Designing a nanobody against Fdx4

A glutamate on a helix of Fdx4, a protein from Desulfobacteraceae, marks the site where the starting nanobody sits. Around it lie hydrophobic side chains, aspartates and exposed backbone. Every structure here is a prediction, and every outcome is inferred from those structures rather than measured.

Target: MSFFITKECTGCMACLLICPSQAIKGEKKEPHTIQDELCIDCGACGRVCAFQAVLDNFGDIASRIPKKDWDRPVFNLDTCISCNICTDTCPTNALESKLQKPKNLHTYPWLAREKDCIACGFCALECPVDAIEMKKENEGI

Starting nanobody: QVQLQESGGGLVQPGGSLRLSCAASGSTHLINSMGWYRQPPGKQREWVATIPKKGETFYADSVKGRFAISRDNAKNTVYLQMNDLKPEDTAVYYCNARIRRSKSWGQGTQVTVSS

Predicted starting complex, target first:
């Protein structure tokens, strides 16, 4: 049920370096392995693997996606209830809360460290009021 | 891969109490948060309460102080204690679990508050 690294792995270490739960073991230029008990099913290893050596949690080959094409969270502040569940669940601590509405003392989430976001979607999934949508980054603004 | 079964609904007079239960089975180790939603007659489903894995509880304003969500990890069960029930609490109550990349819903249990 976790992600799995096949024999196609070249040992480039990209998956090991991005894994937020440190579930991947291996030496440079040797096939790596995923330790099931540590994997959180975030999918980052599959998104960075240039050699199609990662199977997802359904057993399908995960496709590499260039980082510029990863979905990012977009927050609906009108729907948001300021519970901070999304911030707490982020495996790379890419989210923070800040004052974002005039004359409103509640803090609201924002993607403070986009470079740390691994596009796992857990923040959107965990939101009890569905105030978060994962969308491809808007490059036109 | 996670199945949810609600129980505990019924007919109760205003001011009464009910305790809803939701038992989870299957891949329960993958569950992050659990919660309750409700759908009043003729209205859209609305959020009621959530309990993340860490145990902190969150409530809709309409039920704060009257409802309490709790979680028994040994039984893979979440509860909703509903006190001081009002006619506007009448709804089908749904259990929900967040499971990595998906959501799981129960079939719902009817709560009717009427004199």
């Amino acid at each position: 049920m976790s992600f799995f690294i096949t024999k196609e792995c070249t040992g480039c270490m990209a998956c090991l370096l991005i894994c937020p739960s440190q579930a991947i073991k291996g030496e440079k230029k040797e096939p790596h392995t995923i330790q099931d008990e540590l994997c959180i099913d975030c999918g980052a290893c599959g998104r960075v693997c240039a050699f199609q050596a990662v199977l997802d949690n359904f057993g399908d080959i995960a496709s590499r996606i260039p980082k510029k094409d990863w979905d990012r969270p977009v927050f609906n502040l009108d729907t948001c209830i300021s519970c901070n569940i999304c911030t707490d669940t982020c495996p790379t601590n890419a989210l923070e809360s800040k004052l974002q509405k005039p004359k409103n003392l509640h803090t609201y989430p924002w993607l403070a460290r986009e470079k740390d976001c691994i596009a796992c979607g857990f923040c959107a999934l965990e939101c009890p009021v569905d105030a978060i949508e994962m969308k491809k980054e808007n490059e036109g603004i | 891969q996670v199945q949810l079964q609600e129980s505990g609904g019924g007919l109760v007079q205003p001011g009464g109490s009910l305790r809803l239960s939701c038992a989870a089975s299957g891949s329960t180790h993958l569950i992050n948060s659990m919660g309750w939603y409700r759908q009043p007659p003729g209205k859209q489903r609305e959020w009621v309460a959530t309990i993340p894995k860490k145990g902190e509880t969150f409530y809709a304003d309409s039920v704060k102080g009257r409802f309490a969500i709790s979680r028994d990890n040994a039984k893979n069960t979440v509860y909703l204690q509903m006190n001081d029930l009002k006619p506007e609490d009448t709804a089908v109550y749904y259990c929900n679990a967040r499971i990595r990349r998906s959501k799981s819903w129960g079939q719902g249990t009817q709560v009717t508050v009427s004199s």

Numbering runs sequentially along each chain, not by an antibody scheme. The glutamate, target Glu126, meets binder Asn32 and Ser33 in CDR1 and Arg98 in CDR3. CDR2 lies against target Ile85, while the binder's framework residues Tyr37 and Trp47 meet target Pro128. All replacements are in the binder, and each trial starts from the best design so far and is compared with it.

1. What happens with p.Ser33Phe in CDR1 and p.Ile99Val in CDR3? Computed binding goes down sharply. Ser33 loses the hydroxyl that hydrogen-bonds to target Glu126, whereas Ile99 only grazes target Leu125. The bulky ring is the likelier culprit, but the variant has no reliable pose to confirm this.

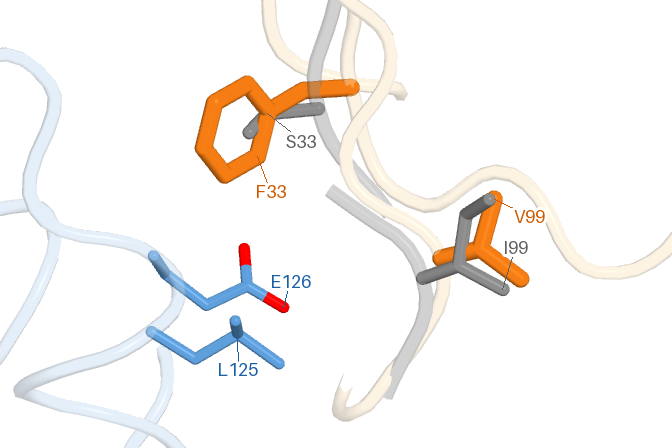
Replacements p.Ser33Phe and p.Ile99Val near target Leu125 and Glu126, with old side chains gray, new ones orange and target residues blue. Dashes in these pictures mark polar contacts in a single prediction; the text goes by what most predictions agree on, which may be fewer bonds.

2. How does p.Ser33Lys fare with p.Arg100Trp in CDR3? The pair ranks far lower. Lysine might seem to suit target Glu126, and tryptophan target Ile40, against which Arg100 rests. Yet the variant cannot be placed with confidence, so the cause stays open.

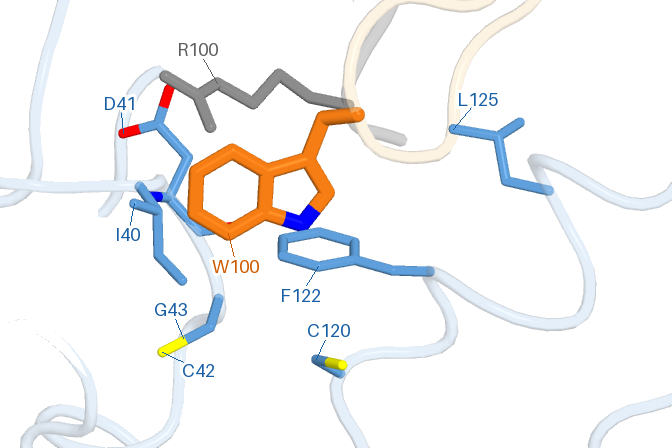
Replacement p.Arg100Trp, laid onto the earlier pose, near target Ile40, Asp41 and Phe122.

3. What does p.Arg100Met do alone? Computed binding goes down. Methionine lies against target Phe122 instead of Ile40, and the pose shifts. Binder Asn32, Trp47 and Pro52 lose their packing against target Glu126, Val129 and Ile85 respectively, suggesting that Arg100 helps position the whole nanobody.

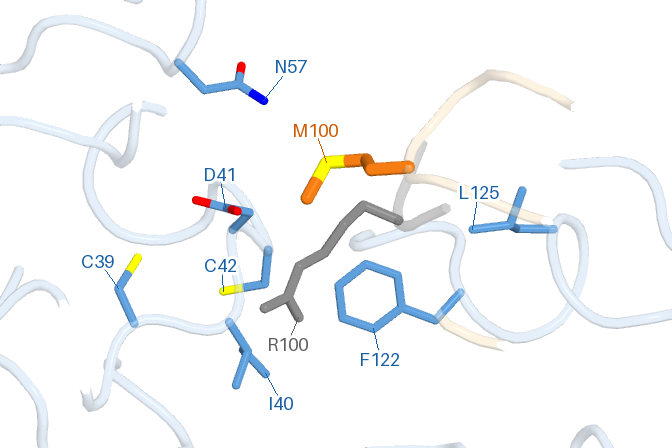
Replacement p.Arg100Met near target Ile40, Asp41 and Phe122.

4. What follows from p.Asn32Arg in CDR1 and p.Phe58Tyr in CDR2? The design ranks higher, and both replacements are carried forward. Arg32 turns the hydrogen bond with target Glu126 into a salt bridge, hydrogen-bonds to target Thr89 and rests against Phe122. Tyr58 leaves target Cys83, stays on Ile85 and adds a hydrogen bond to Asp88. Elsewhere, binder Thr50 takes over from Pro52 against target Ile85, and Ser33 loses its hydrogen bond. Both new side chains suit acidic neighbours, so either could explain the gain.

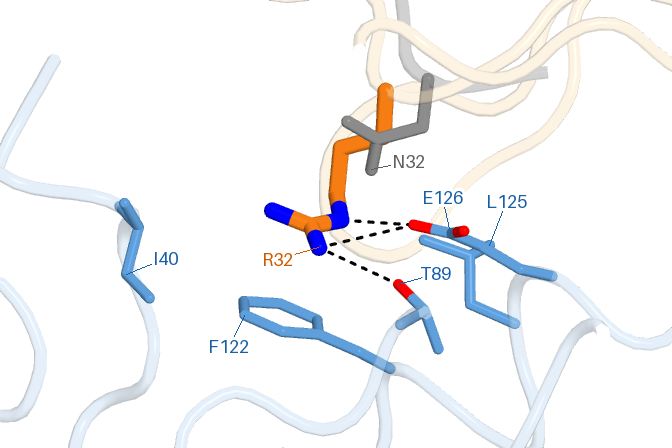
Replacement p.Asn32Arg near target Thr89, Phe122 and Glu126.

5. What if CDR3 takes p.Arg98Leu and p.Arg101Gln? Computed binding goes down. Leu98 still lies against target Leu125 and Glu126, but it cannot reproduce arginine's hydrogen bonds to the backbone of target Leu125 and Cys127, or its salt bridge with Asp130. Position 101 makes only glancing contact either way, so those polar losses are the likelier cause.

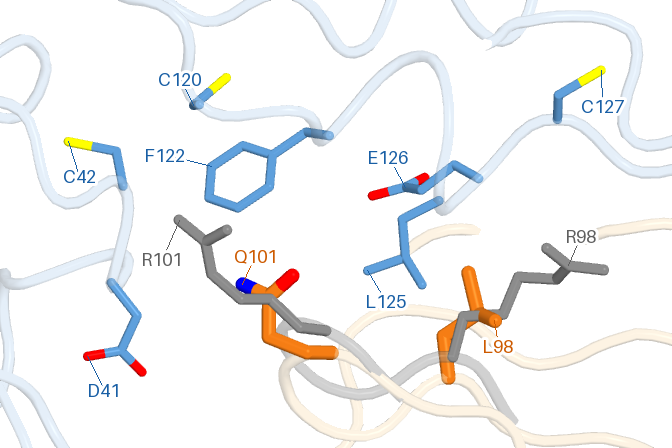
Replacements p.Arg98Leu and p.Arg101Gln near target Leu125, Glu126 and Cys127.

6. How do p.Ser33Arg and p.Arg100Tyr fare together? They rank far lower. Arg33 reaches further than serine, pressing against target Glu126 and bonding to the backbone of Leu125. Tyr100 lies against target Asp41, Phe58 and Phe122, but gives up arginine's salt bridge with Asp41 and hydrogen bond to the backbone of target Met1. The added contacts may be poor compensation for that loss.

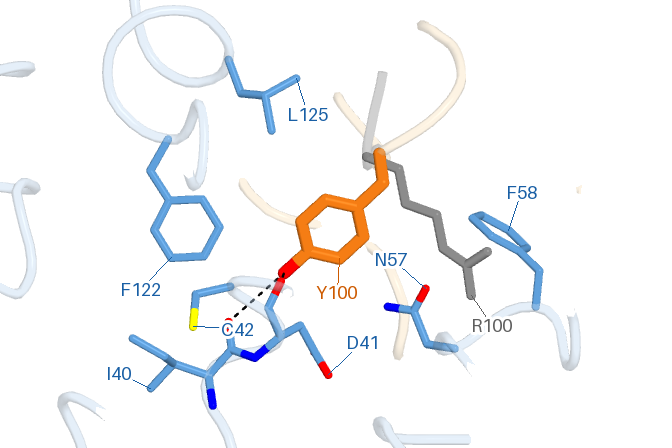
Replacement p.Arg100Tyr near target Asp41, Phe58 and Phe122, with the old binder laid onto the new pose.

7. What comes of p.Tyr58Arg with p.Arg98Thr? Computed binding goes down steeply, and no dependable pose emerges. The pair removes both the ring on target Ile85 and the arginine that bonds to the backbone of target Leu125 and Cys127. Either loss could be responsible.

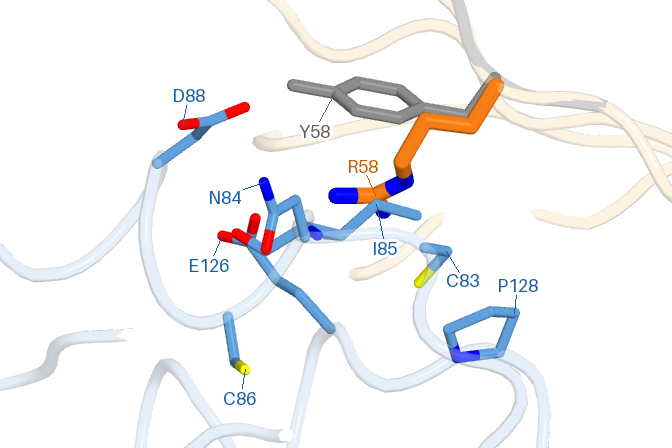
Replacement p.Tyr58Arg, laid onto the earlier pose, near target Ile85 and Asp88.

8. What about p.Ser33His with p.Arg101Phe? This variant ranks far lower. His33 lies against target Glu126 and bonds to its backbone, where serine only brushes that residue. Phe101 finds no stable partner in place of arginine's faint contacts. These contacts do not explain so large a fall.

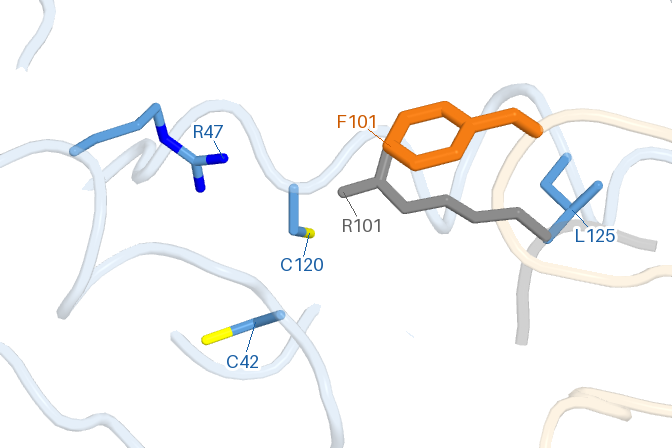
Replacement p.Arg101Phe near target Cys42, Arg47, Cys120 and Leu125.

9. Where do p.Tyr58Asp and p.Arg101Ser leave the design? It ranks far lower, with no trustworthy pose. Aspartate removes the ring from target Ile85 and would put a negative charge near target Asp88. That plausibly matters more than losing the light contacts of Arg101, though the two are not separated here.

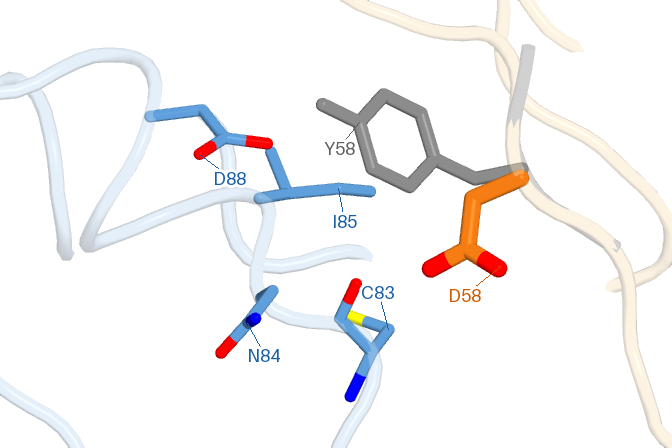
Replacement p.Tyr58Asp, laid onto the earlier pose, near target Ile85 and Asp88.

10. What does p.Thr50Leu do in CDR2? It sends computed binding far down. Thr50 sits against target Ile85, and with leucine the complex is no longer predicted with confidence. Although leucine suits a hydrophobic neighbour, there may be too little room for it.

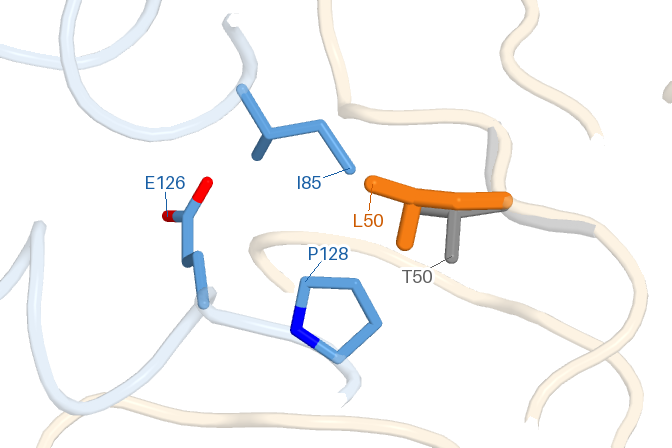
Replacement p.Thr50Leu, laid onto the earlier pose, near target Ile85, Glu126 and Pro128.

11. How does p.Glu56Arg in CDR2 fare with p.Arg101Asn? Computed binding goes up, making this the best design so far. Glu56 has no steady partner, whereas Arg56 forms a salt bridge with target Asp88. Asn101 only skims target Leu125, and binder Arg100 shifts its packing from target Asp41 to Asn57. Reversing a charge beside an aspartate is a plausible explanation, but neither replacement is tested alone.

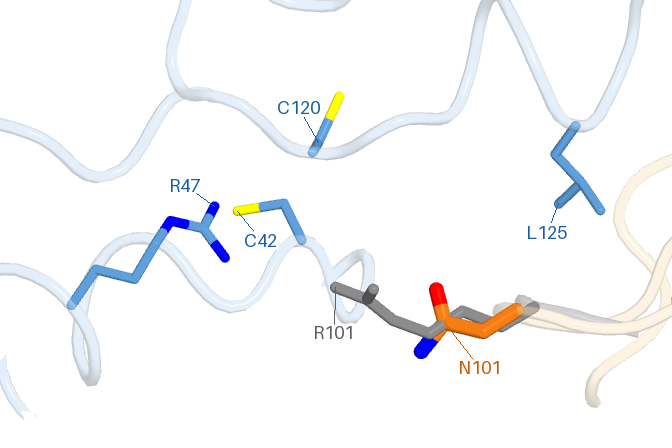
Replacement p.Arg101Asn near target Cys42, Cys120 and Leu125.

12. What happens with p.Arg32Trp and p.Tyr58Ile? The result ranks far lower. Trp32 loses the salt bridge with target Glu126 and hardly reaches the surface. Ile58 stays on target Ile85 but cannot hydrogen-bond to Asp88, and binder Thr50 comes away from Ile85. Hydrophobic bulk seems a poor substitute for partners to these acids.

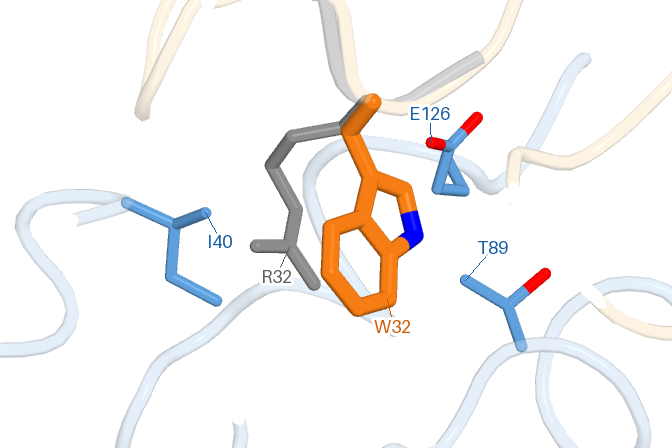
Replacement p.Arg32Trp near target Ile40, Thr89 and Glu126, with the old binder laid onto the new pose.

13. What is the effect of p.Ser33Thr with p.Lys103Arg in CDR3? Computed binding goes down. Thr33 keeps the hydrogen bond to target Glu126, which Ser33 has by now regained, and adds packing. Arg103 keeps the salt bridge with target Asp130 and adds bonds to the backbone of Ala124 and Leu125. The richer contacts leave the decline unexplained.

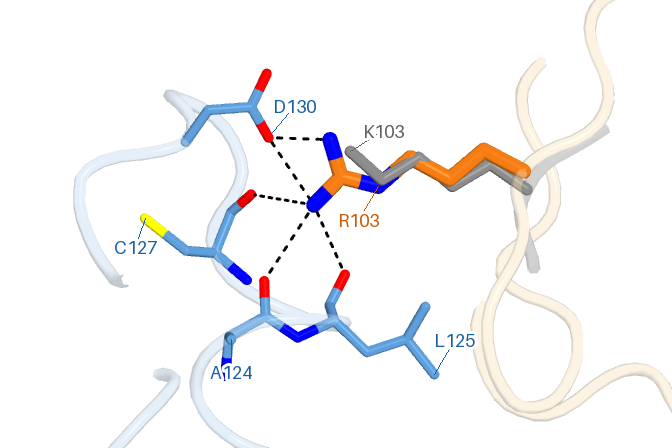
Replacement p.Lys103Arg near target Ala124, Leu125 and Asp130.

14. What does p.Leu30Arg do in CDR1? It ranks higher and is carried forward. Leucine has no lasting contact, but arginine forms salt bridges with target Asp36 and Asp41, and hydrogen-bonds to target Ser2 and the backbone of Asp36 and Cys39. Binder Arg32, Trp47 and Arg100 also gain contacts with target Thr89, Ile85 and Asp41 respectively. The gain belongs to this one replacement, probably because a long, positive side chain reaches the acidic patch.

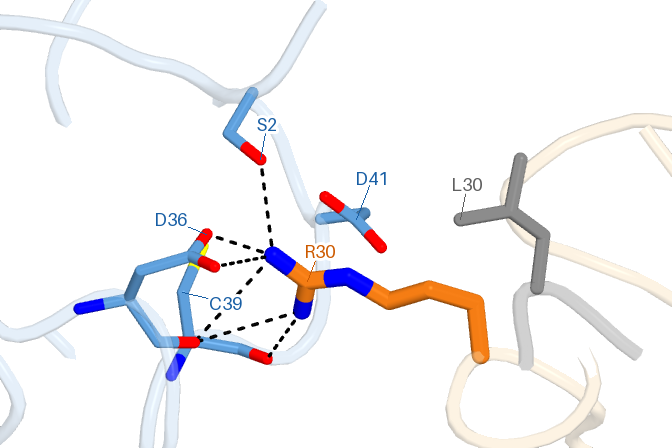
Replacement p.Leu30Arg near target Ser2, Asp36, Cys39 and Asp41.

15. What follows from p.Thr50Phe and p.Arg100Asn? Computed binding goes down sharply. Phe50 keeps contact with target Ile85 and reaches Glu126, but Asn100 loses the salt bridge with target Asp41 and the backbone bond to Met1. Binder Arg30 trades its bonds to target Ser2 and Cys39 for one to Met1. Crowding at position 50 and lost charge at 100 may both contribute.

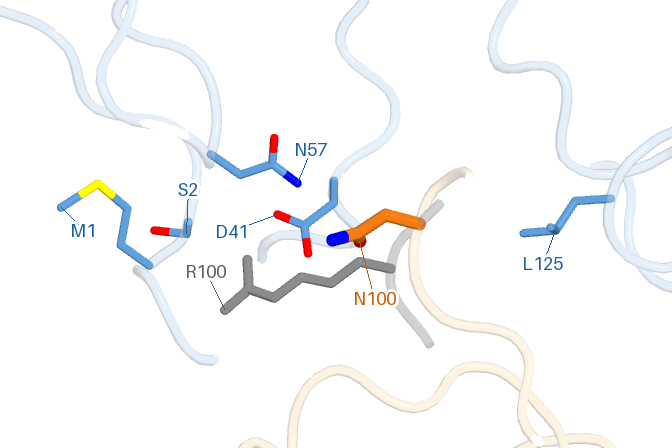
Replacement p.Arg100Asn near target Met1, Asp41 and Asn57.

16. How does p.Tyr58Lys fare alone? It ranks far lower. Lysine stays on target Ile85, replaces the hydrogen bond to Asp88 with a salt bridge and bonds to the backbone of Cys83. Meanwhile, binder Arg30 loses its bond to target Ser2, and Lys103 its packing against target Leu125. Tyrosine's ring may provide a fit that charge cannot replace.

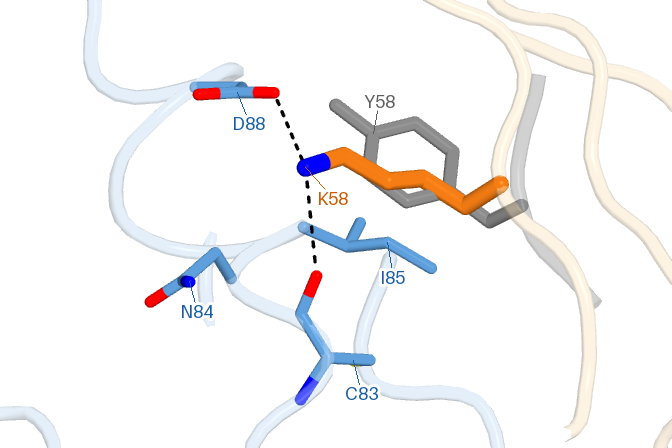
Replacement p.Tyr58Lys near target Cys83, Ile85 and Asp88.

The best design overall comes from trial 14. It carries p.Leu30Arg, p.Asn32Arg, p.Glu56Arg, p.Phe58Tyr and p.Arg101Asn, ranks far higher than the start and has a confidently predicted interface.

Final nanobody: QVQLQESGGGLVQPGGSLRLSCAASGSTHRIRSMGWYRQPPGKQREWVATIPKKGRTYYADSVKGRFAISRDNAKNTVYLQMNDLKPEDTAVYYCNARIRNSKSWGQGTQVTVSS

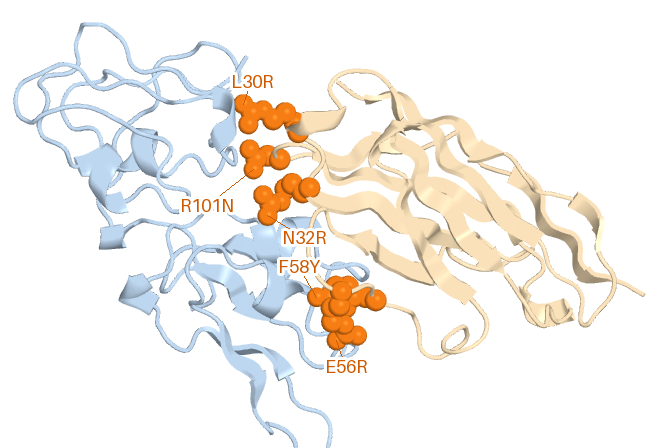
The whole final complex, with the target pale blue, the binder pale orange and side chains that differ from the start as orange spheres.

What does Fdx4 want from a binder? The predictions favor long, positive side chains facing its acids: binder Arg30 at target Asp36 and Asp41, Arg32 at Glu126, Arg100 at Asp41 and Lys103 at Asp130. Binder Arg98 adds hydrogen bonds to the target backbone. Arg56 is less certain, since its salt bridge is not among the final contacts. Around target Ile85 and Pro128, the predictions favor the binder's aromatic Tyr37, Trp47 and Tyr58 beside a compact Thr50, with Tyr58 also bonding to target Asp88.

They disfavor larger side chains at binder position 50, non-aromatic ones at 58 and the loss of arginine at 100. Losing Arg32 or Arg98, or enlarging Ser33, also looks unfavorable, though that evidence comes only from paired replacements. Extra charge or extra contacts alone do not guarantee better computed binding.